# Editing a nanobody against 5-methylcytosine-specific restriction protein A

The starting design is a 125-residue nanobody modelled against a mostly helical surface of 5-methylcytosine-specific restriction protein A from Rhizobiaceae.

Target sequence, possibly one domain of the protein: MRGPRIAGKGAEAAFHAEMMGLYDRFSALGFRPVLLRRFVLLNGGVAAAKELVFKPGTTGLERLLDAGKPELSMEALMLRPEYQPLFSEAELKEAAQRLANATRTRSRGRLQAQPSERK

Starting nanobody: QVQLVESGGGSVQAGGSLRLSCAASGKTLRNYLVGWFRQAPGKEREGVAALHDEFGLTYYADSVKGRFTVSLDNAKNTVYLQMNSLKPEDTALYYCAAREDLWRAFNNPEAYAYWGQGTQVTVSA

Backbone model:
């Protein structure tokens, strides 16, 4: 058994750096997730991800999916094998489910092409 | 339902290269986590590499890092495992597998729902 649940040294710092970089990437796409950035600065990237993964609409995931860049999302970062040991099973499951749900909704919305699916 | 068919196995001398293919029907592999596993006689099946193309996720076992590369040709709905600098210990039956969820370890064979029948790779000294 390779120890996939043991984070490598520096993984927390590397994840923090990735989270800080999200602000610049979102700004390049035309929006500024000020609450996300403040949360990361105050609490660190890992703590921010643990909190925000359970708060829909706070991470910019839907905007990234619309831009065709889901790999840049906080949820995708959490799921990278080098970062998964930083998170609990419940946190990883939520990240995966949010990605799956957002992709499914986008597929169905494309087929129907109607804003009413946003309820 | 996803049906997976591996090909490209064979015999090669140590130091050589092979490219395995995993072609899928039914569903596009871009939206799946696709894993490569191998099993040598008398040993447990082990995860070798994995790819989720849409979300940019990859995994490589330490024993193959720098030698193996996983990739997707979305137009052919086919995942490849490029194996370079092969060693006798890489000899095994190689399987392609796919799953939808991303939260369980990528090298855990129990997490994968769909499996191919396998292709043999033999590396002679």
């Amino acid at each position: 058994m390779r120890g996939p649940r043991i984070a490598g040294k520096g993984a927390e710092a590397a994840f923090h750096a990735e989270m800080m970089g999200l602000y610049d990437r979102f700004s390049a796409l035309g929006f500024r997730p000020v609450l996300l950035r403040r949360f990361v600065l105050l609490n660190g990237g890992v703590a921010a991800a643990k909190e925000l993964v359970f708060k829909p609409g706070t991470t910019g995931l839907e905007r990234l999916l619309d831009a065709g860049k889901p790999e840049l999302s906080m949820e995708a970062l959490m799921l990278r094998p080098e970062y998964q040991p930083l998170f609990s099973e419940a946190e990883l499951k939520e990240a995966a489910q949010r990605l799956a749900n957002a992709t499914r909704t986008r597929s169905r919305g494309r087929l129907q092409a109607q804003p009413s699916e946003r309820k | 339902q996803v049906q997976l068919v591996e090909s490209g196995g064979g015999s090669v001398q140590a130091g050589g290269s092979l490219r395995l293919s995993c072609a899928a029907s039914g569903k596009t592999l871009r939206n799946y986590l696709v894993g490569w596993f191998r099993q040598a006689p008398g040993k447990e099946r082990e995860g070798v590499a994995a790819l989720h193309d849409e979300f940019g996720l990859t995994y490589y076992a330490d024993s193959v890092k720098g030698r193996f590369t996983v990739s997707l040709d979305n137009a052919k709905n086919t995942v490849y495992l490029q194996m370079n600098s092969l060693k006798p210990e890489d000899t095994a039956l190689y399987y392609c597998a796919a799953r939808e969820d991303l939260w369980r370890a990528f090298n855990n064979p129990e997490a994968y729902a769909y499996w191919g029948q396998g292709t043999q790779v033999t590396v002679s000294a």

Residues are numbered sequentially along each chain, not by an antibody convention. In the binder's CDR2 loop, Phe55 rests on target Pro70 and Leu99, Leu57 on Leu79 and Arg80, and Tyr59 on Pro81. In CDR3, Leu102 lies against target Leu79 and hydrogen-bonds through its backbone to Gln84. Binder Trp103 covers target Glu89, Leu92, Lys93 and Ala96, while binder Phe106 meets target Pro81.

All structures and outcomes here come from computation, and none from experiment. Each step edits the incumbent, the best design so far, and is compared with it.

## The CDR2 and CDR3 contact patches

Step 1. What does Gly56→Lys do in CDR2?

Result: Predicted binding is improved, and Lys56 joins the incumbent. Glycine only grazes target Glu71, whereas lysine lies against it. A long, positive side chain plausibly suits this acidic neighbour, at least in this design.

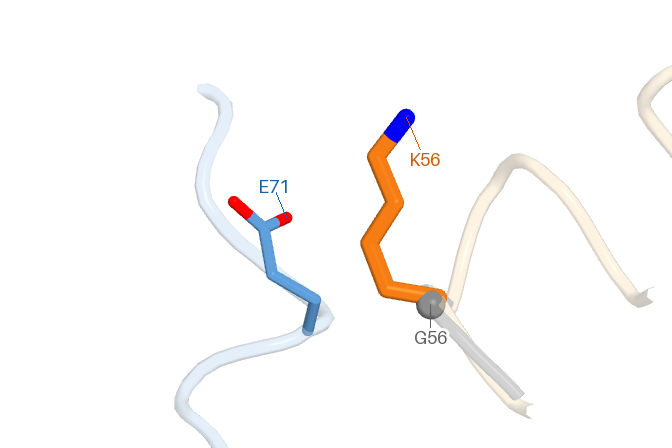
Gly56→Lys beside target Glu71, with the old side chain gray, the new one orange and the target's residues blue. Throughout, dashed lines are the polar contacts of just the one model drawn; the discussion ignores those that don't recur across predictions.

Step 2. How does Trp103→Tyr fare in CDR3?

Result: Computed binding goes down sharply, so Trp103 stays. Of the target patch under tryptophan, tyrosine retains only Lys93. The binder shifts, gaining a hydrogen bond from Tyr59 to the backbone of target Leu79 but losing Leu102's bond to Gln84 and Phe106's contact with Pro81. In this setting, the smaller ring seems to cover the helix poorly.

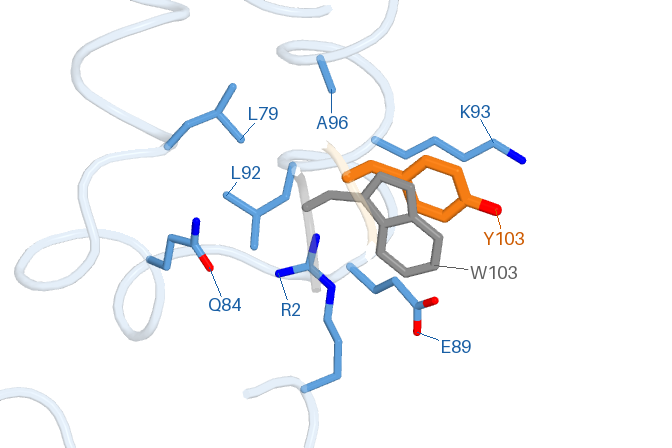
Trp103→Tyr among target residues including Glu89, Leu92, Lys93 and Ala96.

Step 3. What follows from Phe106→Trp?

Result: The variant is a far poorer predicted binder and is dropped. Phenylalanine touches target Pro81, but tryptophan finds no lasting partner, perhaps because of its bulk. The binder moves, exchanging the same hydrogen bonds as in step 2, and its Trp103 leaves target Leu92 and Ala96.

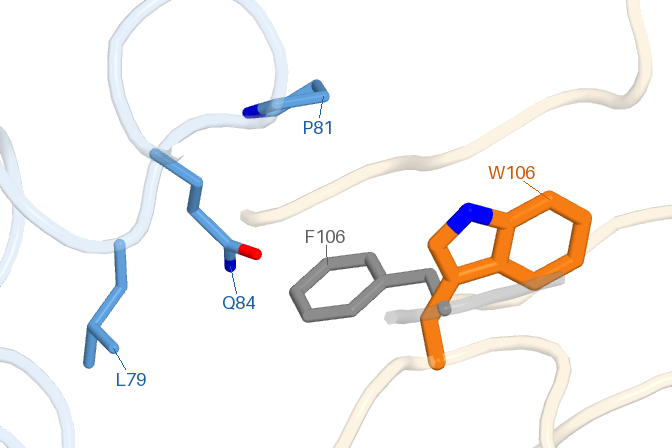
Phe106→Trp with target Leu79, Pro81 and Gln84.

Step 4. What is the effect of Phe55→Met?

Result: Predicted binding is greatly reduced, and Phe55 remains. Its ring sits on target Pro70 and Leu99, whereas the methionine variant cannot be placed reliably. A flexible chain may be a poor substitute for a flat ring, though there are no new contacts to confirm this.

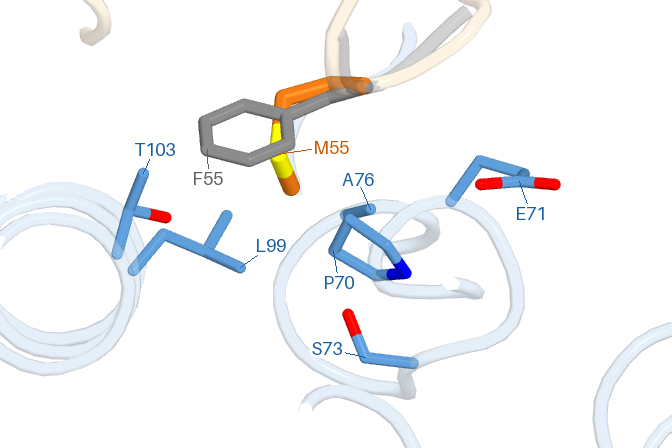
Phe55→Met laid onto the earlier pose, near target Pro70, Ala76 and Leu99.

Step 5. How does Trp103→Phe compare with the incumbent?

Result: It comes out far behind in the prediction and is set aside. Phenylalanine keeps target Glu89 and Lys93 but misses the nonpolar Leu92 and Ala96. The pose shifts with the gains and losses elsewhere seen in step 2. Binder Glu54 also reaches target Pro70, and binder Leu102 reaches Leu99, apparently without compensating.

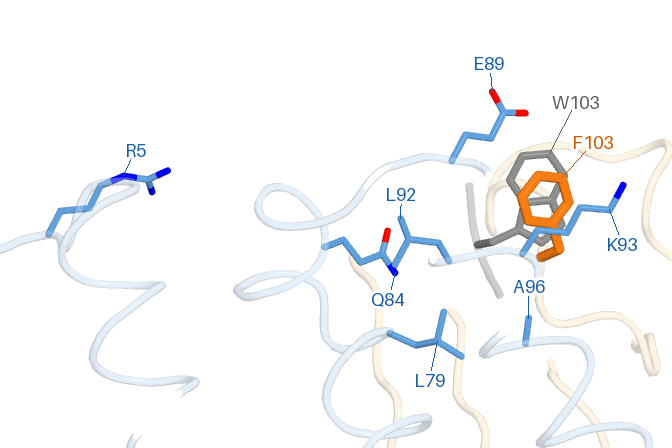
Trp103→Phe facing target Glu89, Leu92, Lys93 and Ala96.

Step 6. What happens with Tyr59→Asn, Leu102→Phe, Trp103→Tyr and Asn107→Val together?

Result: Computed binding falls steeply, and none is kept. Binder Asn59 still touches target Pro81, and Tyr103 covers the same patch as tryptophan. Binder Phe102 keeps target Leu79 and adds Ala96 and Leu99, but loses the bond to Gln84. Binder position 107 has no stable contact either way. These contacts do not readily explain so large a fall.

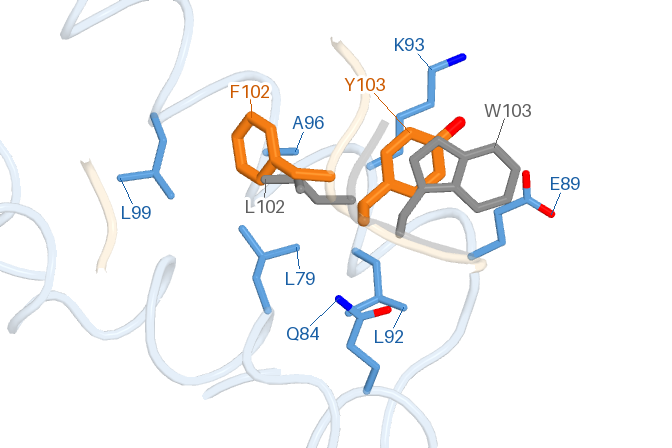
Trp103→Tyr and Leu102→Phe with target residues including Leu79, Gln84, Leu92 and Leu99.

Step 7. What does Arg104→Pro do in the binder's CDR3?

Result: The variant comes out ahead in the prediction and becomes the incumbent. Arginine only brushes target Arg5 and Gln84, and proline has no steady partner, so the benefit is probably indirect, perhaps through a stiffer loop.

The binder settles differently: its Glu54 meets target Pro70, its Leu102 meets Ala96, and its Tyr59 hydrogen-bonds to the Leu79 backbone. It gives up the bond to target Gln84, Trp103's contact with Ala96 and Phe106's with Pro81. Similar changes accompany the loss in step 5, so they alone cannot explain the gain.

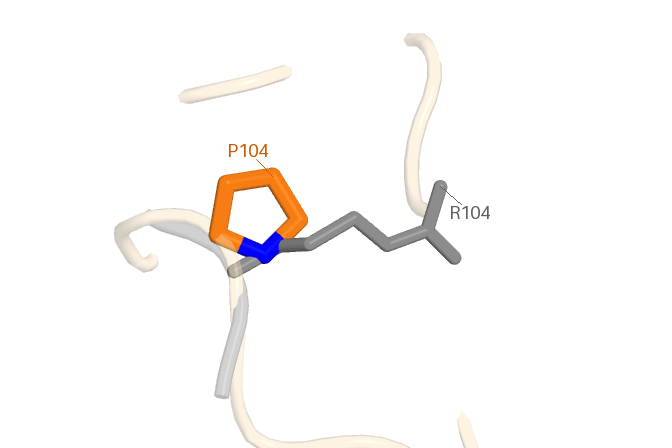
Arg104→Pro with the old binder laid onto the new pose and no target residue near enough to draw.

## CDR2 and the edges of the interface

Step 8. How does Leu57→Trp fare?

Result: Predicted binding is much reduced, so Leu57 stays. Leucine fits against target Leu79 and Arg80, while the tryptophan variant has no dependable placement. The large ring system may need more room than this site offers.

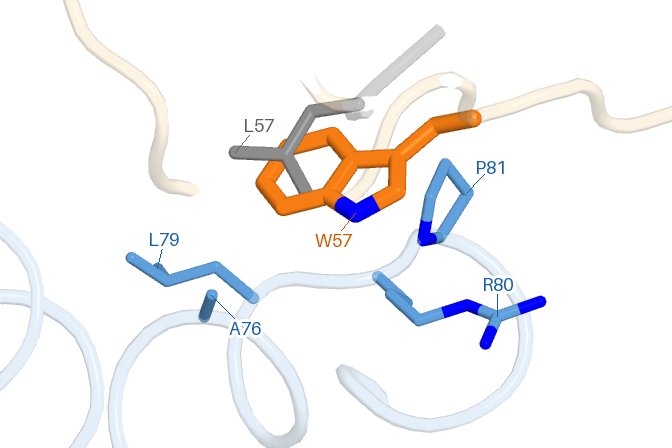
Leu57→Trp near target Ala76, Leu79, Arg80 and Pro81.

Step 9. What happens on reversing the first edit, with Lys56→Gly?

Result: Predicted binding is essentially unchanged, and the incumbent keeps lysine. Contact with target Glu71 fades to a light touch. The advantage seen in step 1 may therefore depend on the rest of the binder, which now carries Pro104.

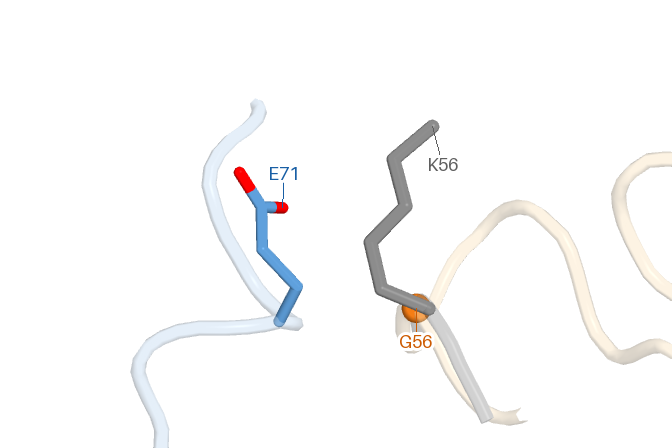
Lys56→Gly beside target Glu71.

Step 10. What does Phe55→Val do?

Result: Computed binding goes far down, and the edit is discarded. Valine touches target Pro70 but seems too short to reach Leu99. Binder Glu54 also moves from target Pro70 to Thr103, and binder Tyr59 loses its hydrogen bond to Leu79.

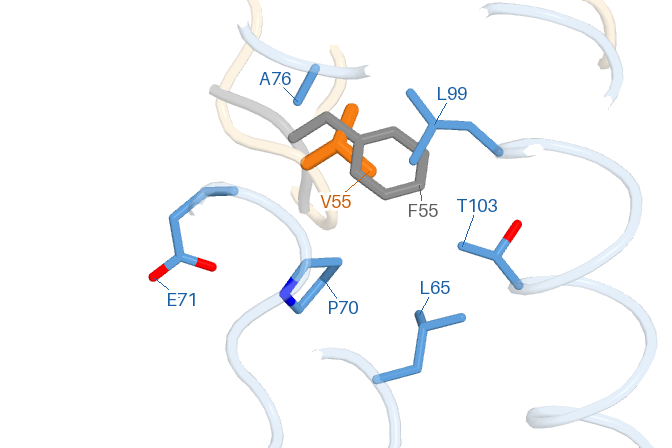
Phe55→Val among target residues including Pro70, Leu99 and Thr103.

Step 11. What is the effect of Glu100→Leu in CDR3?

Result: The two designs are about level in the prediction, so Glu100 stays. Glutamate skims target Arg104, and leucine skims target Ala100 and Arg104. Such marginal contact probably leaves little to gain or lose in this pose.

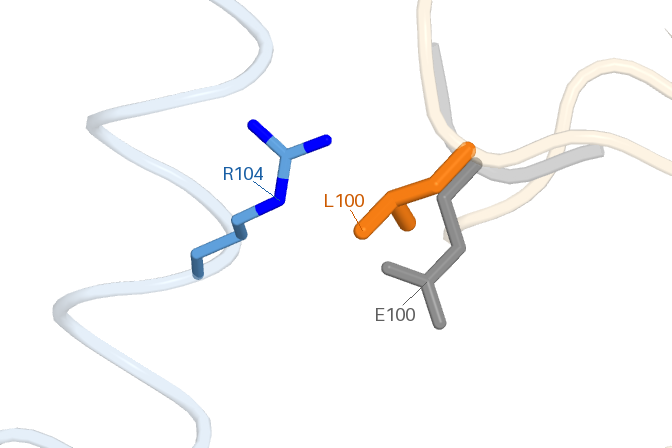
Glu100→Leu beside target Arg104.

Step 12. How do Glu54→Gln, Phe55→Tyr, Tyr59→Asn and Glu100→His fare together?

Result: This is a much poorer predicted binder, and the incumbent stands. No reliable pose emerges. The edits alter binder residues that touch target Pro70, Leu79, Pro81 and Leu99, and remove the charge behind Glu54's salt bridge to target Arg106. The loss cannot be assigned to any one of them.

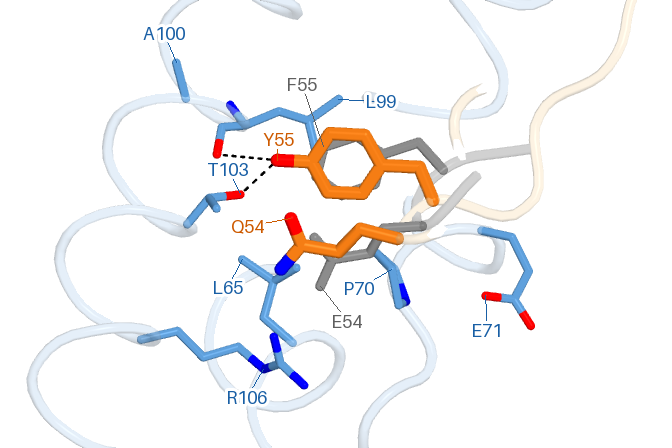
Phe55→Tyr and Glu54→Gln near target Pro70, Leu99 and Arg106.

Step 13. What follows from Phe55→Ile?

Result: Predicted binding is reduced, though less severely than with valine or methionine, and Phe55 stays. Isoleucine keeps target Pro70 and Leu99, and binder Asn31 gains a hydrogen bond to target Ser107. It seems to reach the same partners without filling the space as well as the ring.

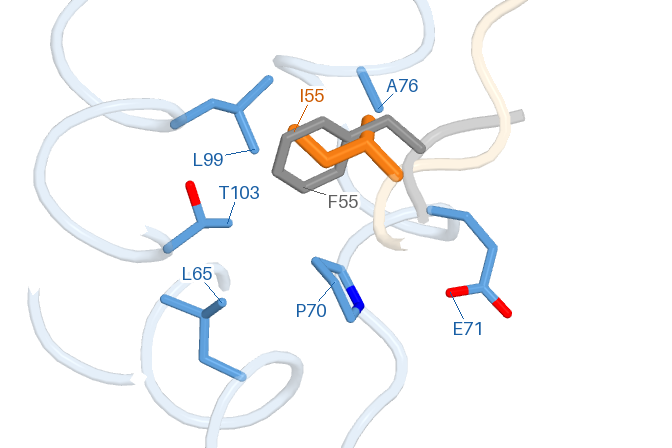
Phe55→Ile among target residues including Leu65, Pro70, Ala76 and Leu99.

Step 14. How does Lys56→Asn compare?

Result: Computed binding holds about steady, and lysine is retained. Asparagine also lies against target Glu71, which suggests that this incumbent does not need a positive charge here.

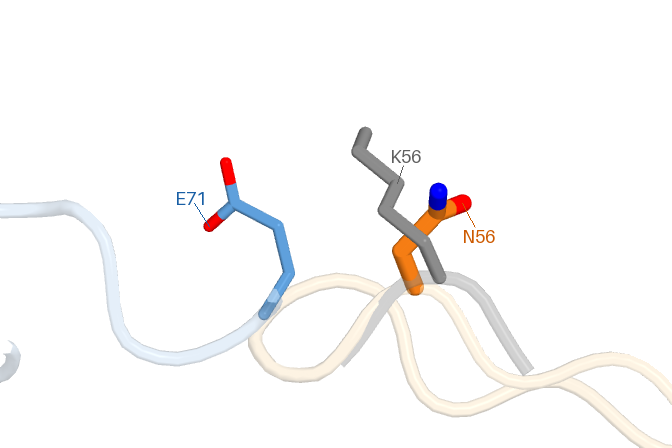
Lys56→Asn beside target Glu71.

## Binder position 103 and the neighbouring loops

Step 15. What does Trp103→Arg do?

Result: The variant falls far behind in the prediction and is dropped. Tryptophan lies across target Glu89, Leu92 and Lys93, but the arginine variant finds no trustworthy pose. Although arginine could in principle pair with Glu89, it may suit the nonpolar Leu92 and positive Lys93 poorly.

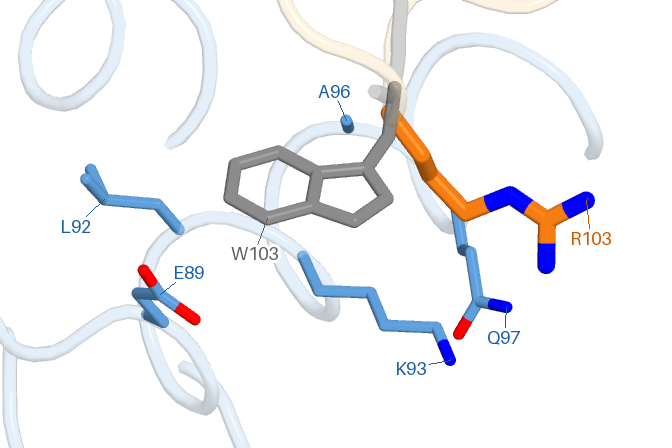
Trp103→Arg laid onto the earlier pose, facing target Glu89, Leu92 and Lys93.

Step 16. What happens with Asn31→Thr, Glu54→Leu, Thr58→Arg and Trp103→Tyr together?

Result: Computed binding goes up, and all four edits enter the incumbent. In CDR1, Thr31 rests on target Thr103, where asparagine had no stable contact. Binder Leu54 keeps target Pro70 but gives up the salt bridge to Arg106, and binder Arg58, like threonine, only grazes Pro81.

Binder Tyr103 stays on target Leu92 and Lys93 and hydrogen-bonds to Glu89, a plausible fit for a ring with a polar tip. Yet the same edit does badly in step 2, so its value probably depends on its surroundings. No single edit can take the credit.

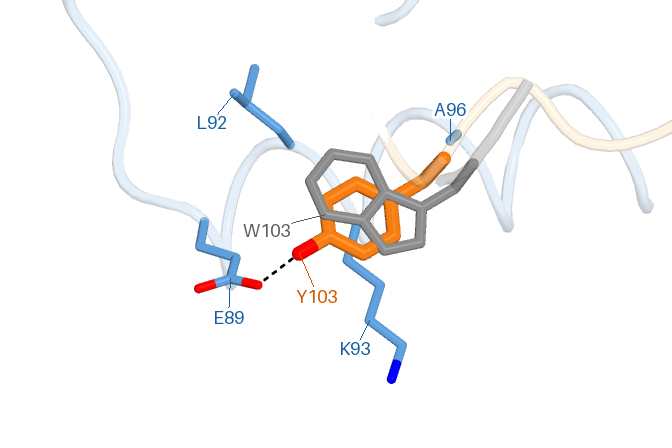
Trp103→Tyr with target Glu89, Leu92, Lys93 and Ala96.

Step 17. What is the effect of Phe55→Asn, Lys56→Asn, Tyr59→Thr and Tyr103→Glu?

Result: Predicted binding is greatly reduced, and none is carried forward. The complex cannot be modelled with confidence. Likely contributors are the loss of aromatic rings, including the one on target Pro70, Ala76 and Leu99, and a new negative charge at the position facing target Glu89.

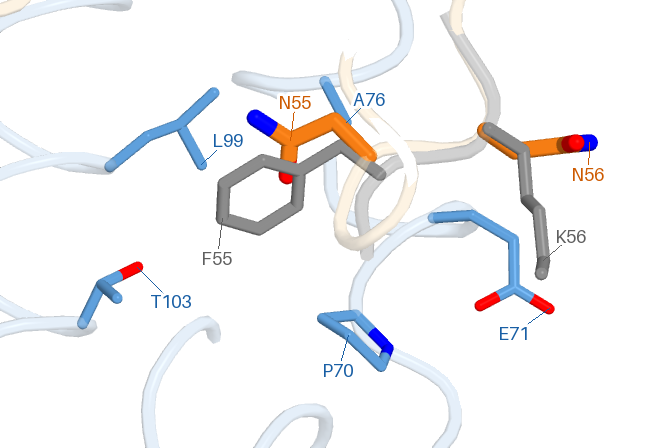
Phe55→Asn and Lys56→Asn laid onto the earlier pose, near target Pro70, Glu71, Ala76 and Leu99.

Step 18. How do Lys56→Gly, Leu57→Ile, Tyr59→Asp and Tyr103→Phe fare together?

Result: The variant is a poorer predicted binder, so the incumbent stands. Binder Gly56 only brushes target Glu71 and Arg80, and Ile57 keeps target Leu79 but loses Arg80. Binder Asp59 touches target Met1 and Pro81 without bonding to Leu79, while Phe103 covers the same patch without bonding to Glu89. The pose shifts, and binder Glu100 loses a salt bridge to target Arg104. The lost polar links may together account for the decline.

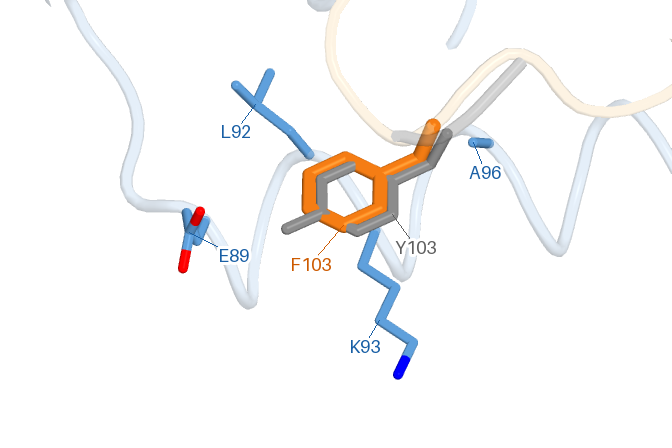
Tyr103→Phe with target Glu89, Leu92, Lys93 and Ala96.

## The whole interface

The best design overall comes from step 16 and carries Asn31→Thr, Glu54→Leu, Gly56→Lys, Thr58→Arg, Trp103→Tyr and Arg104→Pro. It is a far better predicted binder than the start, with a confidently modelled interface.

Final nanobody: QVQLVESGGGSVQAGGSLRLSCAASGKTLRTYLVGWFRQAPGKEREGVAALHDLFKLRYYADSVKGRFTVSLDNAKNTVYLQMNSLKPEDTALYYCAAREDLYPAFNNPEAYAYWGQGTQVTVSA

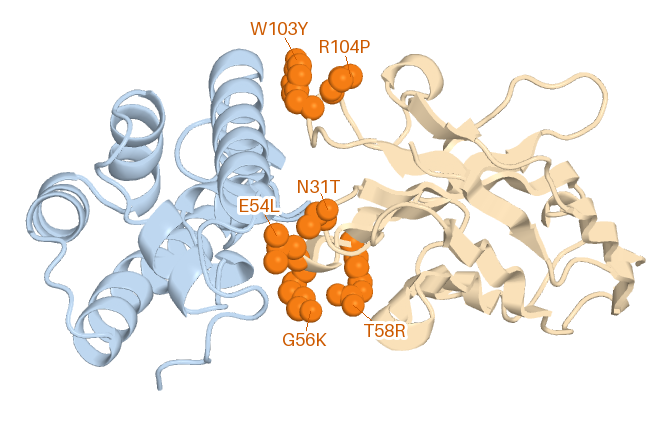
The final complex, with the target pale blue, the binder pale orange and side chains that differ from the start as orange spheres.

In CDR2, the predictions favor phenylalanine at 55 against target Pro70, Ala76 and Leu99, and leucine at 57 against Leu79 and Arg80. Binder Tyr59 adds a ring on target Pro81 and a hydrogen bond to the Leu79 backbone, although it is never edited alone. Binder position 56 is more tolerant: lysine helps early, but glycine and asparagine later do about as well.

In CDR3, they favor an aromatic residue at 103 across target Glu89, Leu92 and Lys93: tryptophan in the earlier designs, or tyrosine alongside the accompanying edits. Proline at binder 104 helps without steady contact of its own. The best design also keeps nonpolar Leu102 on target Leu79, Ala96 and Leu99, and pairs Glu100 with target Arg104, though leucine at 100 is neutral in an earlier incumbent.

The predictions argue against methionine, valine or isoleucine at binder position 55, tryptophan at 57 or 106, and arginine at 103. They also disfavor shrinking the ring at 103 as a lone edit in the early design, so that choice is best judged together with the rest of the binder.